Client: The target is an acylphosphatase from a Chloroflexota bacterium: MKIVSILINGKVQGVGFRAFVLGCANSRGLIGWVKNLRDGRVNIVAGGSEHDLDVFLAAVKSGPPGSKVNHIIVDEVQYDERLNNGLQNFVVVGR

The starting design is an antibody Fv, with each chain numbered sequentially: VH: EVQLQQSGPELVQPGASVKISCKTSGYDFTNIYIHWVKQSHGKSLEWIGGIFTADGSTSYKQSFKDKATLTVDKSSSTAYMELNSLTSEDSAVYYCATLPVDYWGQGTLVTVSA VL: DILLTQSPAILSVSPGERVSFSCRASQSADYYIHWFQQRINGSPRLLIEYAKYLVSGIPSRFSGSGSGTDFTLTINSVESEDIADYYCQQLESGIATFGSGTKLEIK

How does it sit?

Consultant: All structures and binding outcomes here are computed, not measured. The Fv spans two target helices and nearby loops. Heavy Asn31, Pro100 and Val101 lie along the helix running from Ala19 to Arg28, while heavy Tyr33 meets the target's Pro65 and heavy Phe52 its Gly16. Light Tyr31, Tyr32, Tyr50 and Tyr53 cover the other helix, from His51 to Ser62. Light Glu49 forms a salt bridge with the target's Arg28, and light Leu91 and Ser93 hydrogen-bond to its Ser62.

Client: Take each trial against the parent, the best design so far. What about light Tyr31 to Arg with light Ser93 to Asp?

Consultant: That is predicted to bind much more weakly. In the parent, Tyr31 rests against the target's Ala58 and Ser93 bonds to the backbone of its Ser62. The variant has no reliable placement, and either new charge could be responsible.

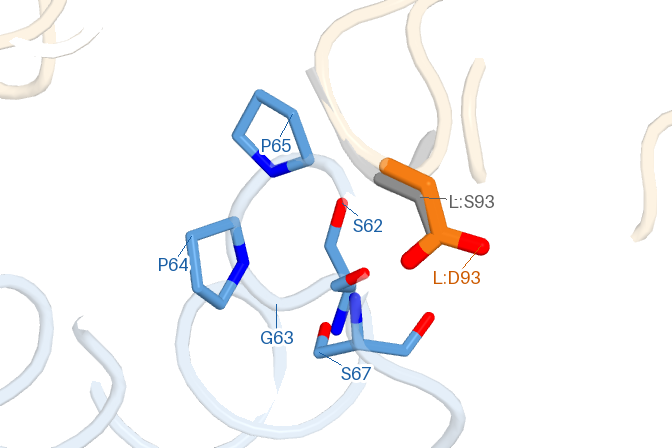
Light Ser93 to Asp, overlaid on the parent's pose, with the old side chain gray, the new one orange, and target Ser62 to Pro65 and Ser67 blue. Each close-up shows one of several predicted models, with close polar atoms joined by dashes; the text follows the consensus of the predictions, so the two can differ.

Client: Heavy Asn31 to Thr, with light Glu92 to Arg?

Consultant: Predicted binding is about the same. Heavy position 31 trades the target's Ala19 for Leu22, and light position 92 only grazes Ser62 with either charge. Light Tyr32 also loses contact with Lys61. The parent stays.

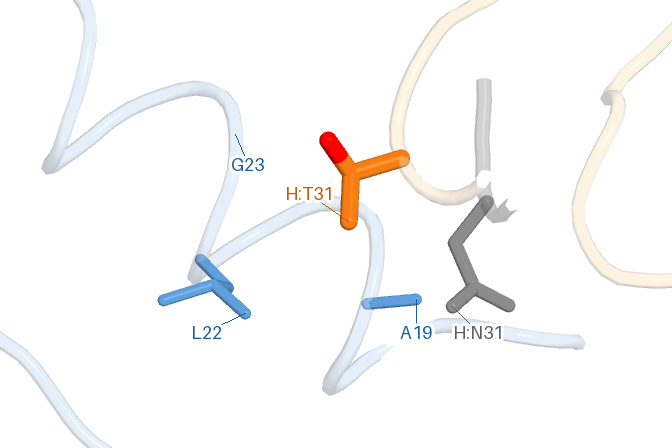
Heavy Asn31 to Thr beside target Ala19, Leu22 and Gly23.

Client: Light Tyr31 to Asp, with light Ser93 to Asn?

Consultant: These are expected to hurt badly, and leave no dependable pose. Asp gives up the ring that lies against the target's Ala58, while Asn may be too bulky where serine approaches the Ser62 backbone. Their effects cannot be separated.

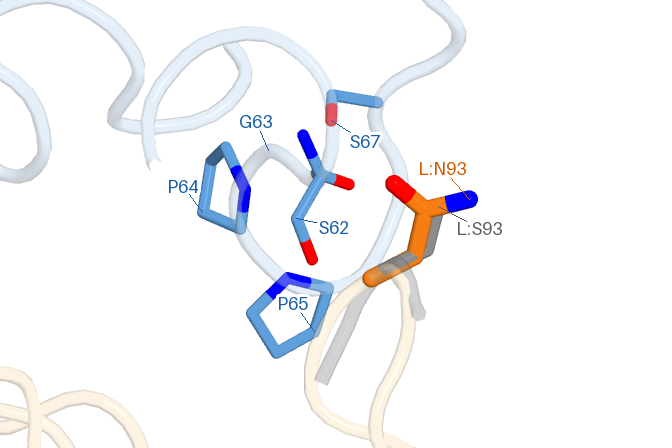
Light Ser93 to Asn near target Ser62 to Pro65 and Ser67.

Client: Heavy Pro100 to Gly, with light Tyr53 to Trp?

Consultant: The pair is predicted to be very harmful. Pro100 normally fits against the target's Gly23 and Cys24, and Tyr53 against His51, Asp54 and Val55. The variant's position is uncertain, but glycine could loosen the heavy loop, and tryptophan could crowd the helix.

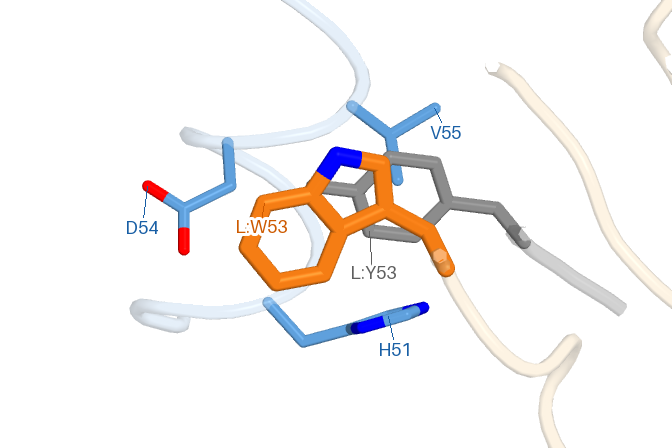
Light Tyr53 to Trp beside target His51, Asp54 and Val55.

Client: Light Tyr53 to Asp, with light Leu91 to Glu?

Consultant: This variant is predicted to bind far more weakly, with no settled pose. Asp replaces a broad ring with a negative charge near the target's Asp54, which could repel it. Leu91 bonds to Ser62 through its backbone, so Glu might instead disturb the loop supporting that bond.

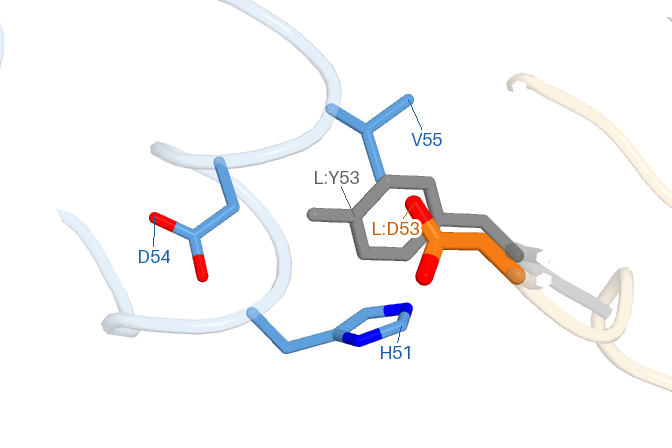
Light Tyr53 to Asp, overlaid on the parent's pose, beside target His51, Asp54 and Val55.

Client: What does light Tyr32 to Phe do?

Consultant: It is predicted to bind much more tightly, and becomes the parent. The ring still lies against the target's Lys61 and Ser62. Light Ser93 loses one hydrogen bond to the Ser62 backbone but gains bonds to the backbones of Gly63 and Ser67. Removing the hydroxyl may let the neighboring loops settle together better.

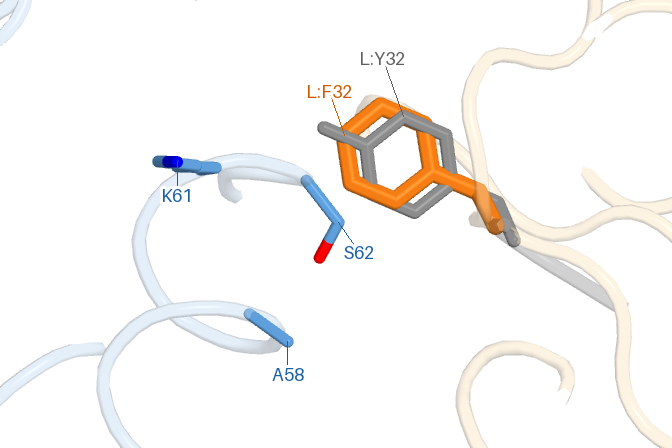
Light Tyr32 to Phe beside target Ala58, Lys61 and Ser62.

Client: Heavy Tyr33 to Arg, with light Gly94 to Met?

Consultant: That is expected to hurt greatly, and no trustworthy pose emerges. In this parent, Tyr33 meets the target's Phe20, Pro64 and Pro65, a nonpolar patch probably ill suited to a charge. Gly94 skims Gly63 to Pro65, where a side chain may lack room.

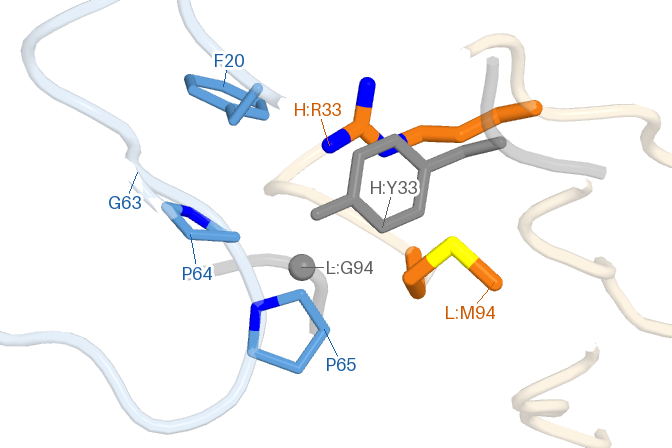
Heavy Tyr33 to Arg and light Gly94 to Met around target Phe20 and Gly63 to Pro65.

Client: And light Ser93 to Asp alone?

Consultant: By itself it is predicted to be very harmful. Serine bonds to the backbones of the target's Ser62, Gly63 and Ser67, whereas the Asp variant cannot be placed reliably. Aspartate is larger and has no hydroxyl to donate a hydrogen bond, so it plausibly fits this turn poorly.

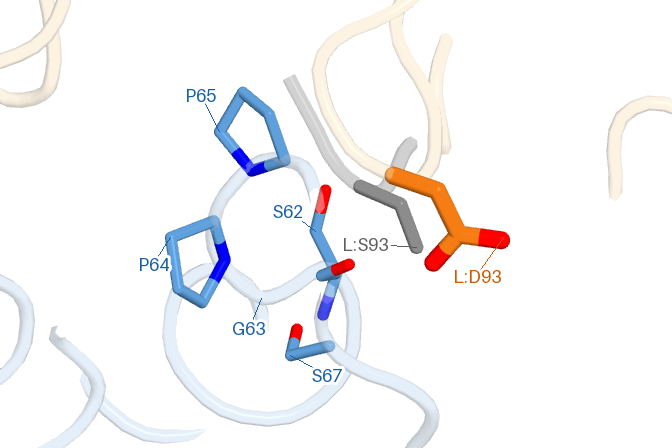
Light Ser93 to Asp near target Ser62 to Pro65 and Ser67.

Client: Light Leu91 to Met, with light Gly94 to Arg?

Consultant: The variant is predicted to bind much more weakly and lacks a convincing pose. Both original residues touch the target only lightly, Leu91 at Ser62 and Gly94 at Gly63 to Pro65. Crowding at position 94 would fit both Met and Arg there, though neither comes alone.

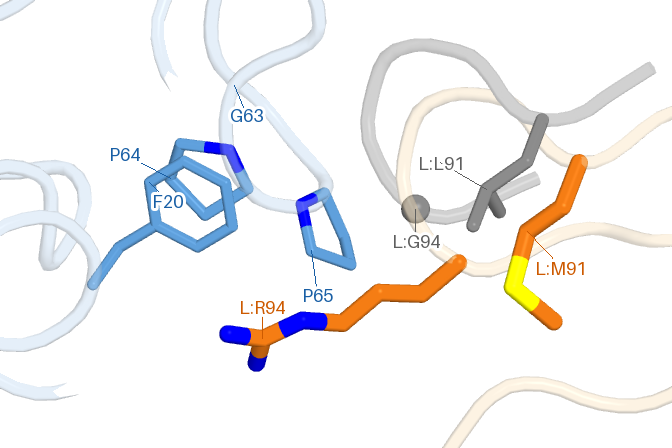
Light Gly94 to Arg and Leu91 to Met near target Phe20 and Gly63 to Pro65.

Client: Heavy Tyr33 to Ile, with heavy Val101 to Gln?

Consultant: Together they are predicted to be harmless, without a gain, so the parent stays. Ile keeps the target's Phe20 and Pro65 but loses Pro64, suggesting that another nonpolar side chain can serve here. Gln only brushes Ser27 and Arg28, where Val sits against Ser27. Heavy Phe52 picks up Gly16.

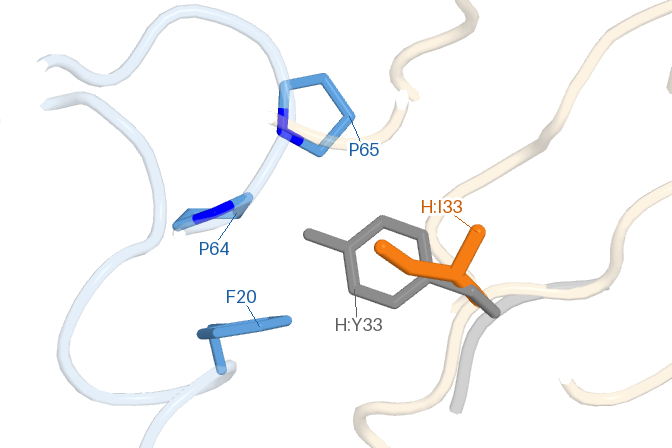
Heavy Tyr33 to Ile beside target Phe20, Pro64 and Pro65.

Client: Heavy Asn31 to Val, with light Glu92 to Arg?

Consultant: This is predicted to bind more tightly, and both substitutions carry forward. Val nestles against the target's Ala19, Leu22 and Gly23, which Asn only skims in the parent. Arg92 remains marginal at Ser62. Heavy Phe52 gains Pro64 and Pro65, and light Ser93 regains its lost bond to Ser62. Valine's nonpolar fit is a plausible cause, but the earlier Thr and Arg pairing has a different parent and cannot isolate it.

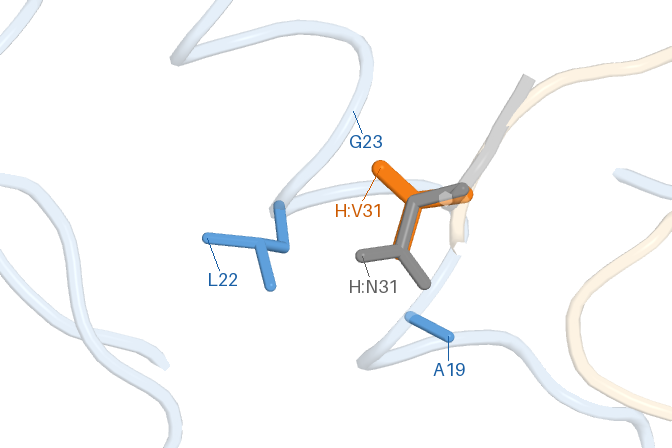
Heavy Asn31 to Val beside target Ala19, Leu22 and Gly23.

Client: Heavy Val101 to Leu?

Consultant: Leucine is expected to hurt considerably. It still meets the target's Ser27, but heavy Phe52 loses Pro64 and Pro65, and light Ser93 loses its bond to Ser67. Its shape may shift the whole Fv. Length alone is a poor explanation, since Gln is tolerated in its pairing.

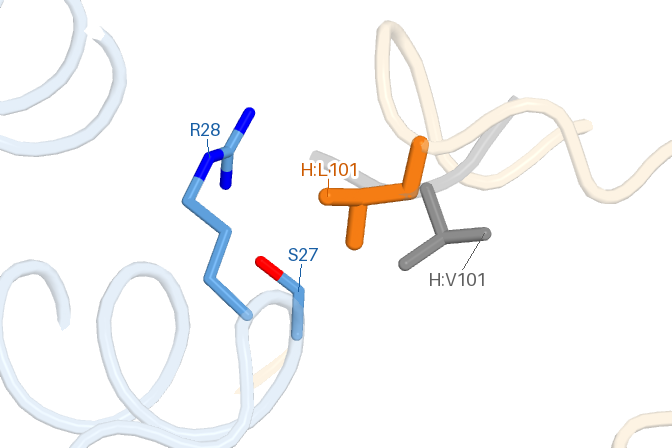
Heavy Val101 to Leu beside target Ser27 and Arg28.

Client: Light Glu49 to Leu, with light Ser93 to Pro?

Consultant: The combination is predicted to bind far more weakly, leaving the pose unresolved. Glu49 touches the target's Val55 and pairs with Arg28, a salt bridge Leu cannot make. Proline lacks both the hydroxyl and the backbone NH that serine offers the turn after Ser62. Either loss could matter.

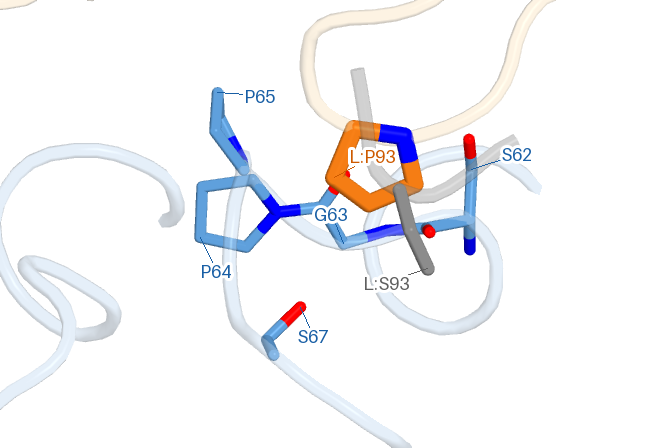
Light Ser93 to Pro, overlaid on the parent's pose, near target Ser62 to Pro65 and Ser67.

Client: Heavy Ala54 to His?

Consultant: It is predicted to be harmful. His presses against the target's Ala19, which alanine hardly reaches, but heavy Phe52 loses Pro64 and Pro65, and light Ser93 loses Ser67. The added contact seems to come at the expense of the fit elsewhere.

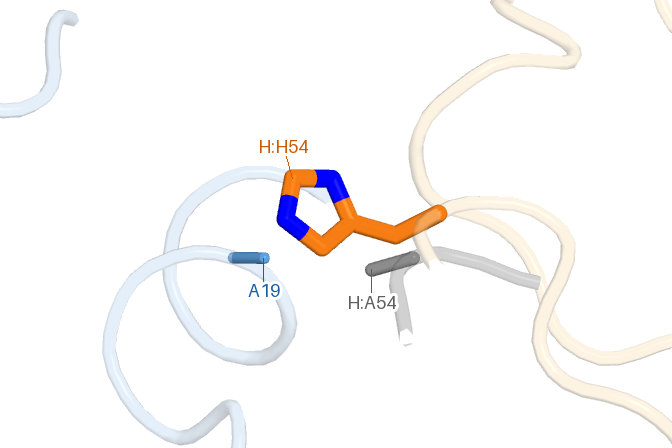
Heavy Ala54 to His beside target Ala19.

Client: Heavy Asp55 to Asn, with light Tyr31 to Glu?

Consultant: They are expected to help, and this becomes the parent. Glu31 replaces the ring's contact with the target's Ala58 and Lys61 with a salt bridge to Lys61. Asn55, like Asp, only grazes Val15 and Gly16, while heavy Ser57 gains Pro65. The charge pair is an appealing explanation, though not isolated. The earlier Asp31 is shorter and comes with a Ser93 substitution, so it says little against this.

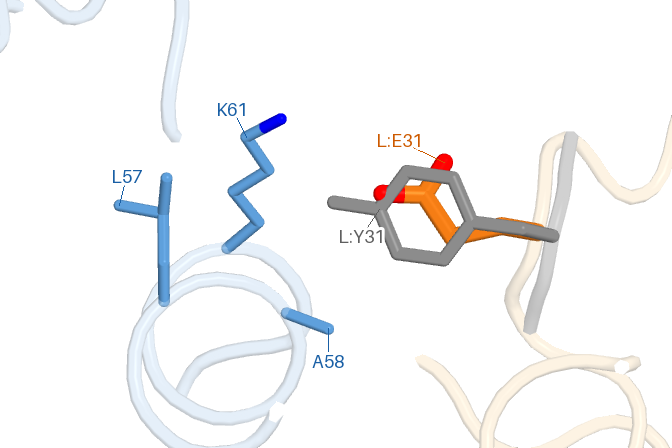
Light Tyr31 to Glu beside target Leu57, Ala58 and Lys61.

Client: Light Tyr50 to Phe, with light Leu54 to Phe?

Consultant: Predicted binding hardly changes, and neither is kept. Phe50 covers the target's Val55, Ala58 and Ala59 just as Tyr does, so the hydroxyl looks dispensable. Phe54 just reaches His51, where Leu has no lasting contact.

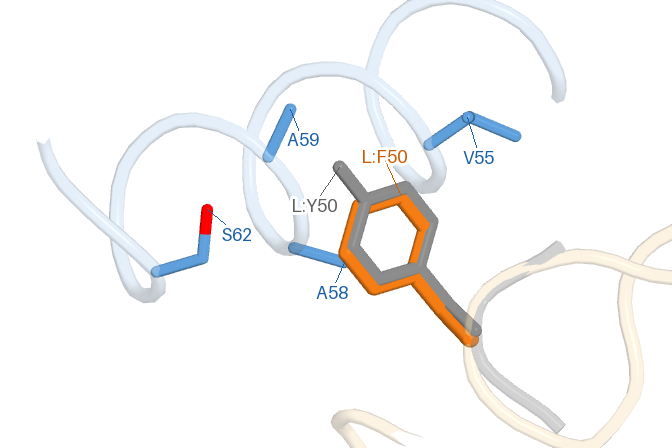
Light Tyr50 to Phe beside target Val55, Ala58, Ala59 and Ser62.

Client: Heavy Ser57 to Val?

Consultant: It is predicted to be neutral, so the parent stays. Val makes lighter contact with the target's Pro65 than Ser does, and the contacts don't show why that costs nothing.

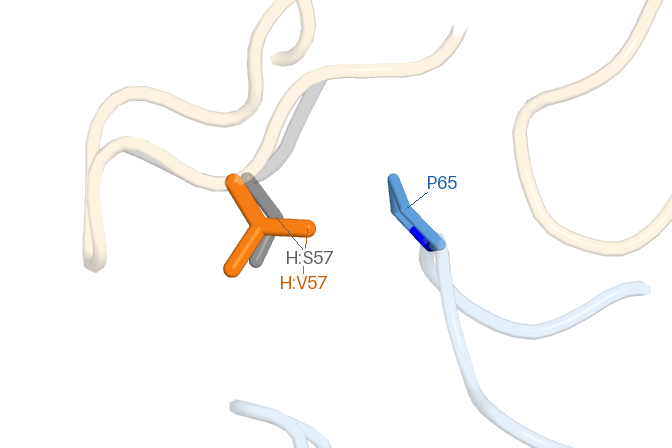
Heavy Ser57 to Val beside target Pro65.

Client: Which design is best overall?

Consultant: The one carrying heavy Val31 and Asn55 with light Glu31, Phe32 and Arg92. It has a confidently modelled interface and is predicted to bind much more tightly than the start: VH: EVQLQQSGPELVQPGASVKISCKTSGYDFTVIYIHWVKQSHGKSLEWIGGIFTANGSTSYKQSFKDKATLTVDKSSSTAYMELNSLTSEDSAVYYCATLPVDYWGQGTLVTVSA VL: DILLTQSPAILSVSPGERVSFSCRASQSADEFIHWFQQRINGSPRLLIEYAKYLVSGIPSRFSGSGSGTDFTLTINSVESEDIADYYCQQLRSGIATFGSGTKLEIK

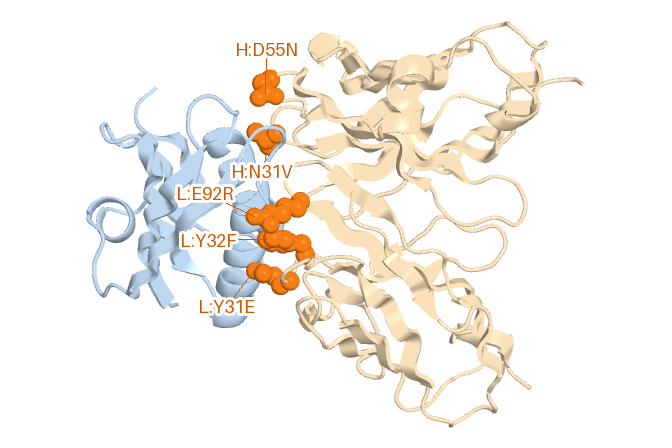
The final complex, with the target pale blue, the binder pale orange and side chains that differ from the start as orange spheres.

Client: So what does this target want from a binder?

Consultant: The predictions favor compact nonpolar residues along its Ala19 helix: heavy Val31, Pro100 and Val101. Its Phe20, Pro64 and Pro65 patch suits hydrophobic side chains at heavy 33 and 52. The other helix takes rings at light 32, 50 and 53, with Phe32 the clearest single gain. Light Glu49 and Glu31 complement the target's Arg28 and Lys61, and light Ser93 supplies a small hydrogen-bonding side chain for the backbone at Ser62 and Ser67.

They disfavor Asp at light 93, Leu at heavy 101 and His at heavy 54. On evidence from paired substitutions only, they also caution against other replacements of light Ser93, bulk at light Gly94, Arg at heavy 33, and disturbing heavy Pro100 or light Glu49, Leu91 and Tyr53.